# Designing a minibinder against a Polyporaceae fungal-type protein kinase domain-containing protein

Target sequence: MAISADAFENGYLLQPGTIFAALCDTGDLGKYHWLLYLCITRRTGYKFHATNQMGSIPWKYEYGPWDGPQSQRCITLTPIGRVEDWGVRSPQACVDDLHSILRNIPLTTPAVDKTTHDRFTCRTWFRAAIRKMDGMQKYVQCPDVDMLEEKLAKMAMAAELMNARDNALANPPTRIMKPTEFAAAWD

Starting binder: HRISERDREVILRYLDRLERAARRGDDDAAIDLLAELASFFKRSGLDDWYDAFQRIYRRARRSRNRDFLLSLIWALYEIFEDGGDDDFDN

Modelled complex:
């Protein structure tokens, strides 16, 4: 039985065209890897992120097919936006457009974040990506990225604690979260 | 195990005390409160939470990191505030 369908019993289904924040396990409670995920089908989608492979390589932007819902590392998928004209353009055209926006984000700490974030990370890349899309009025509307980041991190830690309570020994399911009040699709 | 409303209120009171201790930097008080909360879970028959909290308690004692502790308290509020734990069970 597909876990994703049963895990959603409500309106938080993996709906095609939805953009999710994905927070993935790093091996340390409370520390996550941050990605954007464009859902294409219930089992397929594209990830977008900055990565340095836990310090083993220089920072790079990376995107590609990824099964976030079935990923052993993914803790939460939280809907934060949507491709507003989903169904008008092909899925690949939507992926290409999002990629064209995100590939141009500098791999350096955003100037506005330098007083509170001492170095560039996947999280500061994520913050820049959200601000970019909000500023372009495309895909993700988010007036306060600090509030979004805090909510997403808090929910991922709560999900980890619920997994510990449930004694999920192997392959705990990715939790599909309720929408947050701090981000939405553009209408 | 659904948490009774009475047990939920007790847990939320512990979290309030934990938050105050963490914000004033009183690591020893915070660690003691986590141990008291773990004991409450055991006395209340919430064995799955007791087991999870043993791991959390060991991590909190080892780290003694104020930011980690505040993040943990915040996550626990999200779980135990009215109806919050139901959001994760489905």
């Amino acid at each position: 039985m597909a876990i994703s369908a049963d895990a959603f019993e409500n309106g938080y289904l993996l709906q095609p065209g939805t953009i999710f924040a994905a927070l993935c396990d790093t091996g340390d409670l409370g520390k996550y890897h941050w990605l954007l995920y464009l859902c294409i089908t219930r089992r397929t989608g594209y990830k977008f992120h900055a990565t340095n492979q836990m310090g083993s390589i220089p920072w790079k932007y990376e995107y590609g097919p990824w099964d976030g819902p079935q990923s052993q590392r993914c803790i939460t998928l939280t809907p934060i936006g949507r491709v507003e004209d989903w169904g008008v353009r092909s899925p690949q055209a939507c992926v290409d457009d999002l990629h064209s926006i995100l590939r141009n984000i500098p791999l350096t700490t955003p100037a506005v974040d330098k007083t509170t974030h001492d170095r560039f990370t996947c999280r500061t890349w994520f913050r820049a990506a959200i601000r970019k899309m909000d500023g372009m009025q495309k895909y993700v509307q988010c007036p306060d990225v600090d509030m979004l980041e805090e909510k997403l991190a808090k929910m991922a830690m709560a999900a980890e604690l619920m997994n510990a309570r449930d004694n999920a020994l192997a392959n705990p399911p990715t939790r599909i979260m309720k929408p947050t009040e701090f981000a939405a699709a553009w209408d | 195990h659904r948490i009774s409303e009475r047990d939920r209120e007790v847990i939320l009171r512990y979290l309030d005390r934990l938050e105050r201790a963490a914000r004033r930097g009183d690591d020893d008080a915070a660690i003691d409160l986590l141990a008291e909360l773990a004991s409450f879970f055991k006395r209340s028959g919430l064995d799955d939470w007791y087991d999870a909290f043993q791991r959390i308690y060991r991590r909190a004692r080892r780290s003694r990191n104020r930011d980690f502790l505040l993040s943990l308290i915040w996550a626990l509020y999200e779980i135990f505030e009215d109806g919050g734990d139901d959001d994760f069970d489905n």

All structures and binding outcomes here are computed predictions, and none has been measured experimentally.

## Design 1

Q: Is the binder's Asp48Asn variant predicted to bind more strongly than the starting design?

A: No, predicted binding is comparable. On binder helix 3, Asn48 rests against target Arg165 as aspartate does, although binder Asp89 loses its salt bridge to that arginine. The charge at 48 seems dispensable here. The starting design remains the incumbent.

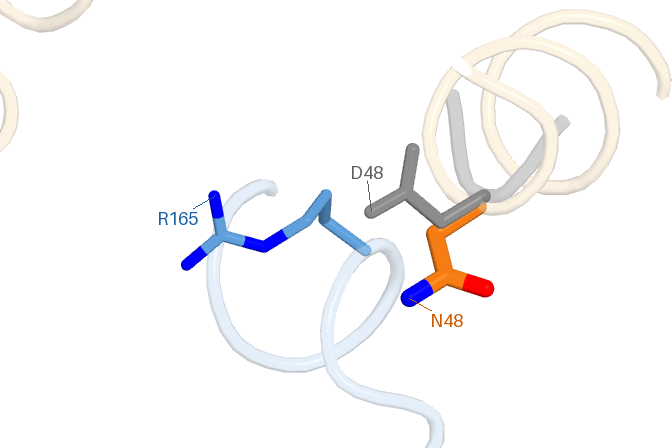
Asp48Asn beside target Arg165, with the old side chain gray, the new one orange and the target blue. Each close-up shows one of several predicted models, with close polar atoms joined by dashes; the description keeps to bonds found in a majority of the models.

## Design 2

Q: How does Ala52Tyr look for binding?

A: Poor: predicted binding deteriorates. Ala52, on helix 3, lies against target Ala164, while the tyrosine variant cannot be placed reliably. A large, rigid ring may not fit here. The incumbent stays.

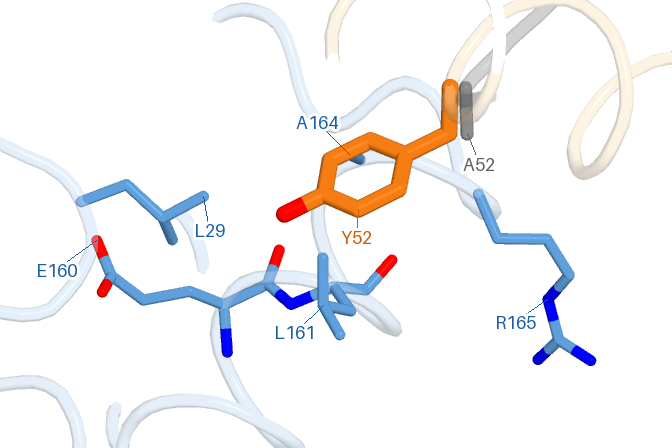
Ala52Tyr laid onto the earlier pose, near target Leu161, Ala164 and Arg165.

## Design 3

Q: Is the predicted effect of Phe68Gly on affinity enhancing, neutral or detrimental?

A: Detrimental. Phe68, on helix 4, covers target Leu29 and Met157, and without it the pose becomes uncertain. Glycine probably sacrifices both hydrophobic contact and helix stability. The change is dropped.

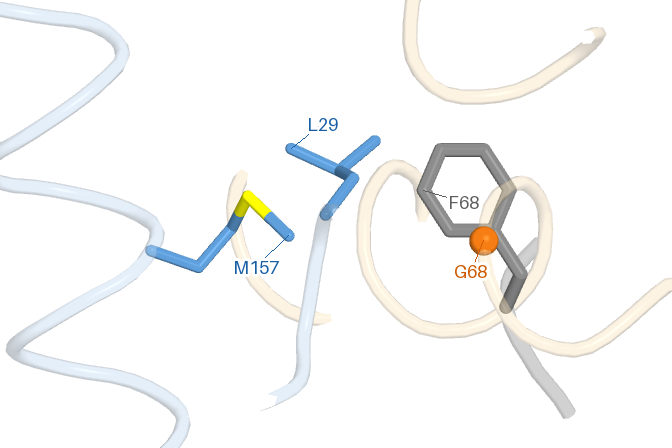
Phe68Gly with target Leu29 and Met157.

## Design 4

Q: Does Arg59Gln damage the interface?

A: No, it is predicted to benefit binding. Arg59, on helix 3, leans on target Leu29 and hydrogen-bonds to its backbone, whereas the shorter, neutral glutamine only grazes it. These contacts do not explain the gain. This design becomes the incumbent.

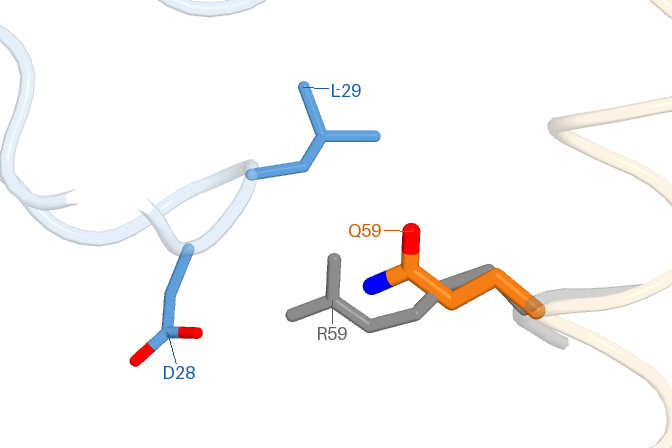
Arg59Gln beside target Asp28 and Leu29.

## Design 5

Q: Is Ser71Gly + Phe88Tyr predicted to bind more strongly than the incumbent?

A: No, it is expected to bind more weakly. On helix 4, Gly71 keeps little of serine's contact with target Met157. In the binder's terminal loop, Tyr88 retains target Ala158, Ala159, Met162 and Met177 and the hydrogen bond to Arg175, but no longer nestles against Met155 or Arg175. Binder Glu78 also trades target Met155 for Ala158.

A looser helix or a hydroxyl in a nonpolar patch could be responsible. Neither change is kept.

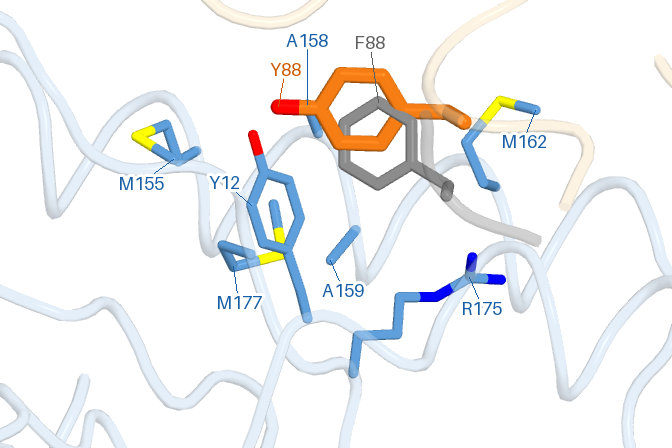
Phe88Tyr among target Met155, Ala158, Met162, Arg175 and Met177.

## Design 6

Q: How does Ile79Ala look for binding?

A: Very poor: predicted binding falls sharply. Ile79, on helix 4, fits against target Ala158, Leu161 and Met162. Alanine probably leaves this hydrophobic patch unfilled, and no dependable pose emerges. The incumbent stands.

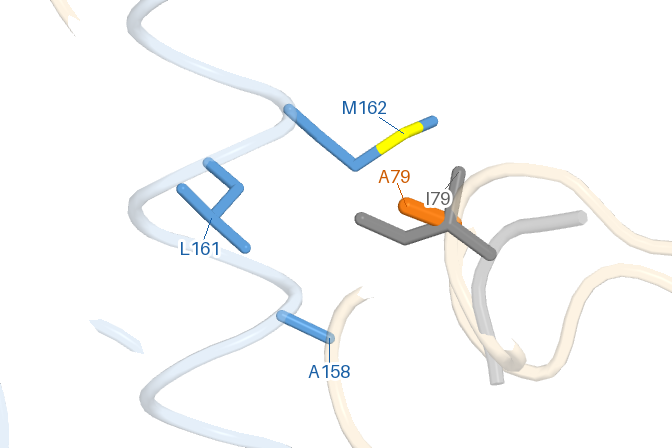
Ile79Ala facing target Ala158, Leu161 and Met162.

## Design 7

Q: How would you classify the predicted effect of Trp74Phe + Ala75Gly on affinity?

A: Enhancing. Both sit on helix 4. Phe74 preserves tryptophan's contact with target Lys154. Ala75 presses on target Met157 and Ala158, while Gly75 just skims those two, Lys154 and Leu161. Binder Phe68 and Leu72 lose target Met157, and binder Phe88 loses target Met155.

Smaller residues might let the helix settle more comfortably, but the contacts show no clear cause. Both changes enter the incumbent.

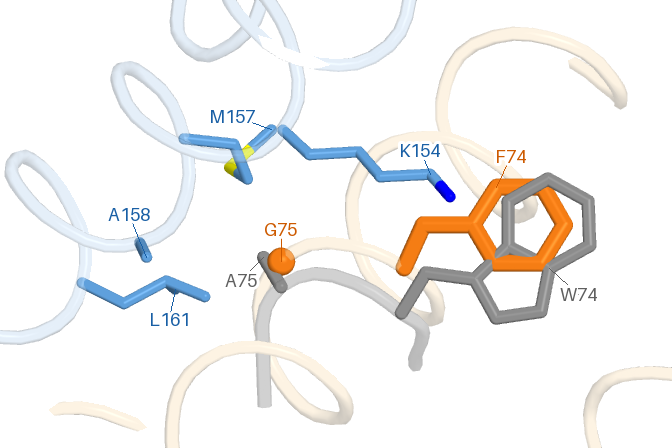
Trp74Phe + Ala75Gly opposite target Lys154, Met157, Ala158 and Leu161.

## Design 8

Q: Does Ile79Lys harm the interface?

A: Yes, predicted binding suffers badly. Lysine brings a charge to isoleucine's place against target Ala158, Leu161 and Met162, and the pose becomes unreliable. Together with the alanine result, this suggests that the site needs both bulk and nonpolar character. Ile79 stays.

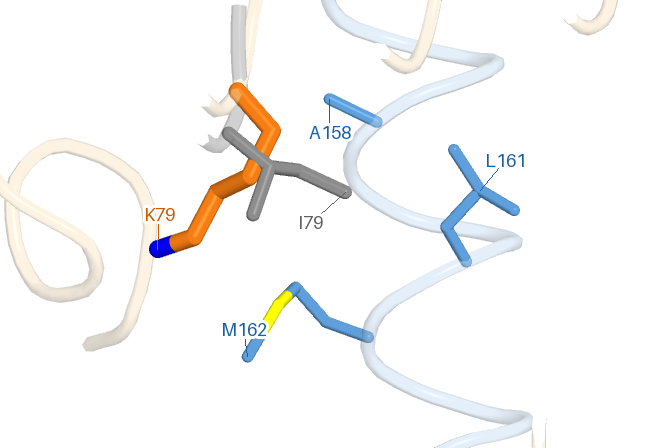
Ile79Lys with target Ala158, Leu161 and Met162.

## Design 9

Q: Is Gly75Gln + Glu78Phe predicted to strengthen binding?

A: No, predicted binding is much weaker. In the incumbent, Gly75 lies close to the target helix, and Glu78, a turn further along helix 4, touches target Ala158 and forms a salt bridge with Lys151. The variant has no trustworthy pose. Crowding at 75 is plausible, but the added ring or lost charge at 78 could also matter. Both changes are discarded.

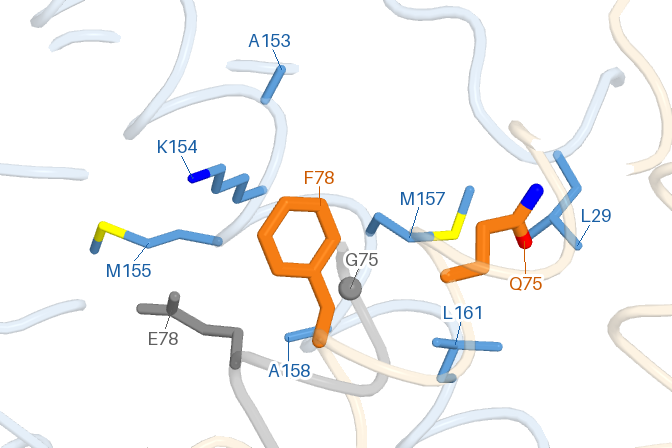
Gly75Gln + Glu78Phe laid onto the earlier pose, near target Lys154, Met157, Ala158 and Leu161.

## Design 10

Q: How does Leu72Phe look for binding?

A: Poor, with predicted binding reduced. Both side chains reach from helix 4 to target Leu161, so the contacts leave the loss unexplained. A flat ring may fit less well than branched leucine. The incumbent is unchanged.

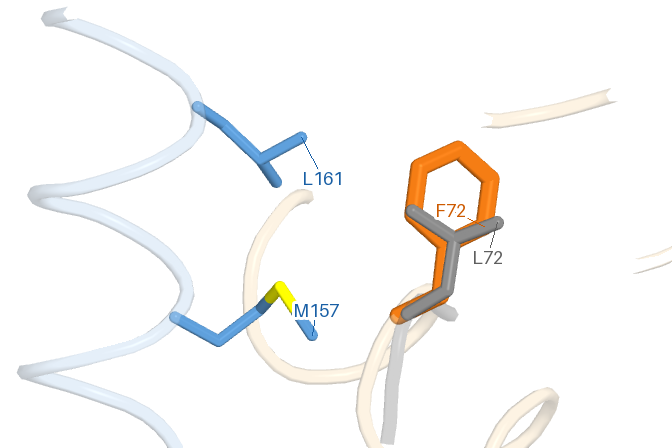
Leu72Phe beside target Met157 and Leu161.

## Design 11

Q: Is Ala52Leu + Ser71Leu predicted to be enhancing, neutral or detrimental for affinity?

A: Enhancing. Leu52 exchanges alanine's contact with target Ala164 for Leu161 and Arg165. Where Ser71 only brushes target Gly30 and Met157, Leu71 sits firmly against both, plus Ala153 and Lys154. Binder Trp49 and Ile56 lose target Leu161, and binder Arg55 loses its hydrogen bond to the backbone of target Ala164.

The added hydrophobic coverage probably outweighs these losses, though neither leucine can be credited alone. The pair joins the incumbent.

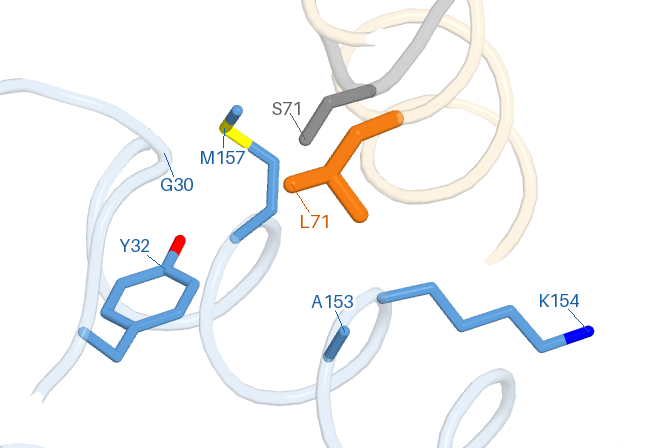
Ser71Leu among target Gly30, Ala153, Lys154 and Met157.

## Design 12

Q: Would Leu52Met + Asn90Pro damage the interface?

A: Yes, binding is expected to suffer. Met52 keeps target Leu161 and Arg165 and adds Ala164. At the binder's C-terminus, Pro90 gives up asparagine's faint touch on target Arg175, and binder Asp87 loses its salt bridge to target Lys178. Proline may constrain the loop awkwardly, or methionine's flexibility may carry a cost. Neither is retained.

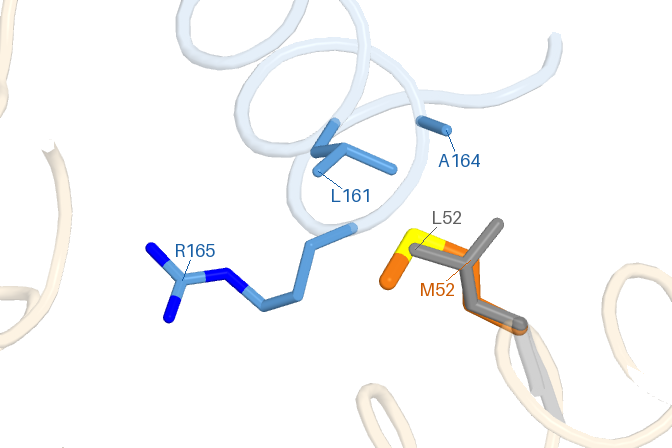
Leu52Met with target Leu161, Ala164 and Arg165.

## Design 13

Q: Is the Asp89Val variant predicted to bind more strongly?

A: Yes, predicted binding is stronger. The incumbent's Asp89, in the terminal loop, has no stable partner on the target. Valine settles against target Met162 and Met177, which probably suit a nonpolar group better than a charge.

The pose also shifts. Binder Asp48 moves from target Arg165 to Ala164, Asn167 and Leu169, while binder Trp49 loses target Met162 and binder Leu52 loses target Arg165. This is the new incumbent.

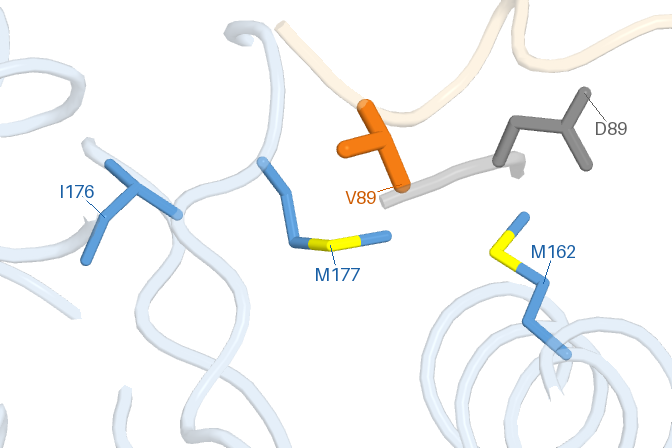
Asp89Val near target Met162, Ile176 and Met177, with the old binder laid onto the new pose.

## Design 14

Q: How does Glu78Val look for binding?

A: Unremarkable, with predicted binding about the same. Glu78 no longer has a steady contact, whereas valine meets target Lys154, Met155 and Ala158, and binder Ile79 also gains that alanine. Binder Asp48 and Leu52 return to target Arg165, with Asp48 leaving Ala164, Asn167 and Leu169. The gains and losses may cancel. The incumbent keeps Glu78.

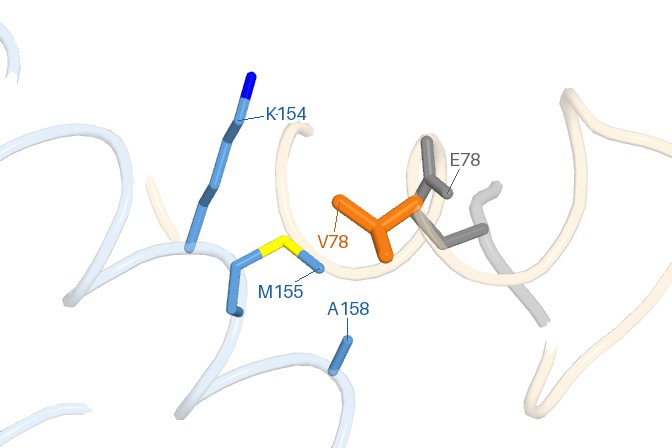
Glu78Val facing target Lys154, Met155 and Ala158.

## Design 15

Q: How would you classify the predicted effect of Leu76Asn on affinity?

A: Strongly detrimental. Asn76, on helix 4, still touches target Leu161, but binder Leu72 loses that contact. In the loop, binder Phe88 loses target Met155, and binder Asp86 swaps a salt bridge with target Arg165 for a hydrogen bond to Lys178. Binder Asp87 gains target Lys151 and Met155.

A polar amide probably suits this hydrophobic spot poorly and may unsettle the binder's own core. Leu76 stays.

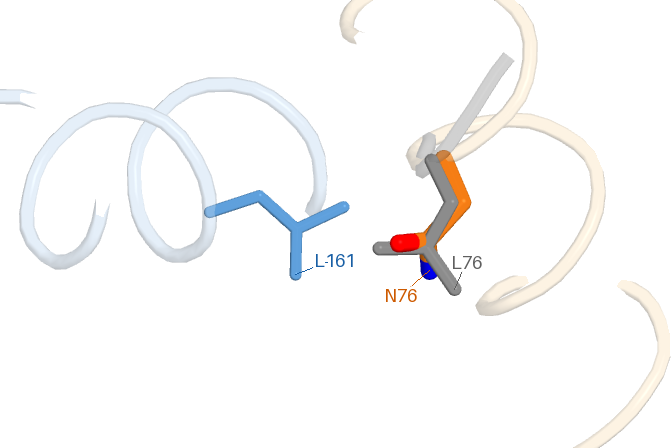
Leu76Asn against target Leu161.

## Design 16

Q: Does Asp51Asn harm the interface?

A: Yes, predicted binding suffers. Asp51, on helix 3, only grazes target Leu169, and asparagine makes no lasting contact. The pose shifts: binder Asp48 leaves target Ala164, Asn167 and Leu169 for a salt bridge with Arg165, and binder Trp49 regains target Met162. The effect seems indirect, and the contacts do not settle its cause. The incumbent holds.

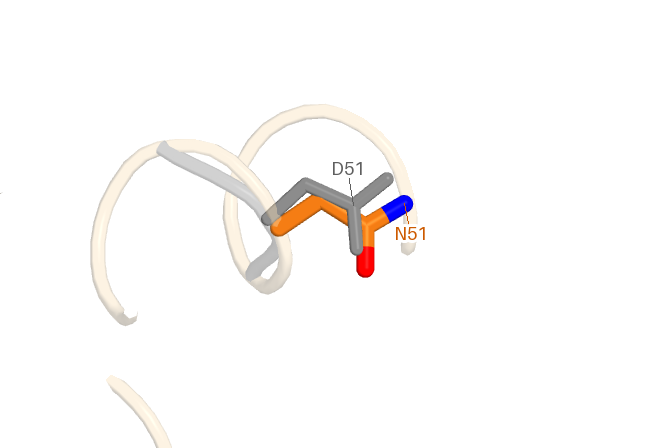
Asp51Asn, with the old binder laid onto the new pose and no target residue near enough to draw.

## Design 17

Q: Is Leu72Tyr + Val89Met predicted to bind more strongly?

A: No, it is expected to bind far more weakly. Tyr72 keeps leucine's contacts with target Met157 and Leu161 and adds Leu29. Met89 abandons target Met162 and Met177 and only skims Arg175. Binder Trp49, Leu52 and Gln59 lose target Leu161, Leu29 and Asp28, respectively.

Either change could contribute: a ring at 72 also fares worse in design 10, and valine's hydrophobic contacts are gone. Neither is kept.

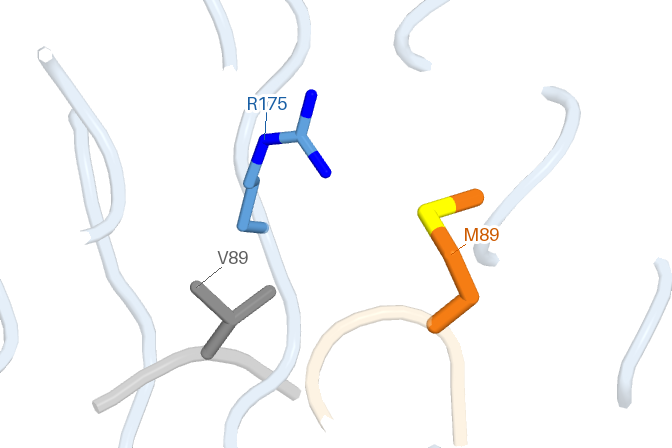
Val89Met near target Arg175, with the old binder laid onto the new pose.

## The best design

Design 13 is the best overall, with a confidently modelled interface and far better predicted binding than the start. It carries Ala52Leu + Arg59Gln + Ser71Leu + Trp74Phe + Ala75Gly + Asp89Val.

Final binder: HRISERDREVILRYLDRLERAARRGDDDAAIDLLAELASFFKRSGLDDWYDLFQRIYRQARRSRNRDFLLLLIFGLYEIFEDGGDDDFVN

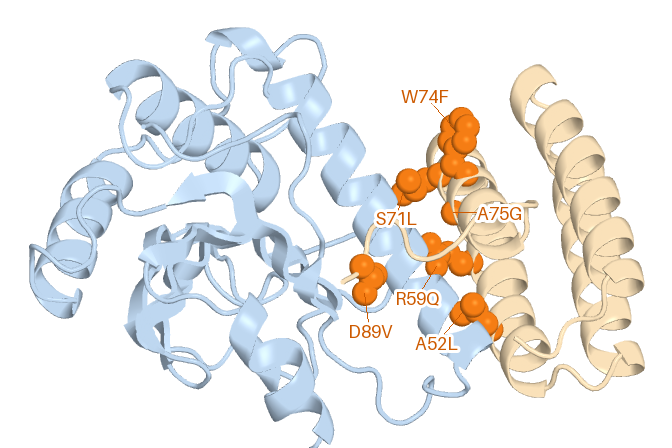
The final complex, with the target pale blue, the binder pale orange and the changed side chains as orange spheres.

## What this target wants

The predictions favor hydrophobic coverage of target Leu29 and the helix face bearing Met157, Ala158, Leu161 and Met162. Binder Phe68, Leu72, Leu76 and Ile79 carry this surface, joined by Trp49 and by leucines at 52 and 71, which help as a pair. Glycine at 75 with phenylalanine at 74 is also favored.

In the binder's loop, the predictions favor Phe88 against target Met155 and Ala158, and a compact, nonpolar Val89 against target Met162 and Met177. At the edges, binder position 59 prefers glutamine to arginine, 51 prefers aspartate to asparagine, and 78 accepts glutamate or valine.

The predictions argue against stripping the side chain from 68 or 79, putting a polar or charged group at 76 or 79, and placing aromatic rings at 52 or 72. Bulk at 75 is suspect too, though it is tested only alongside another change.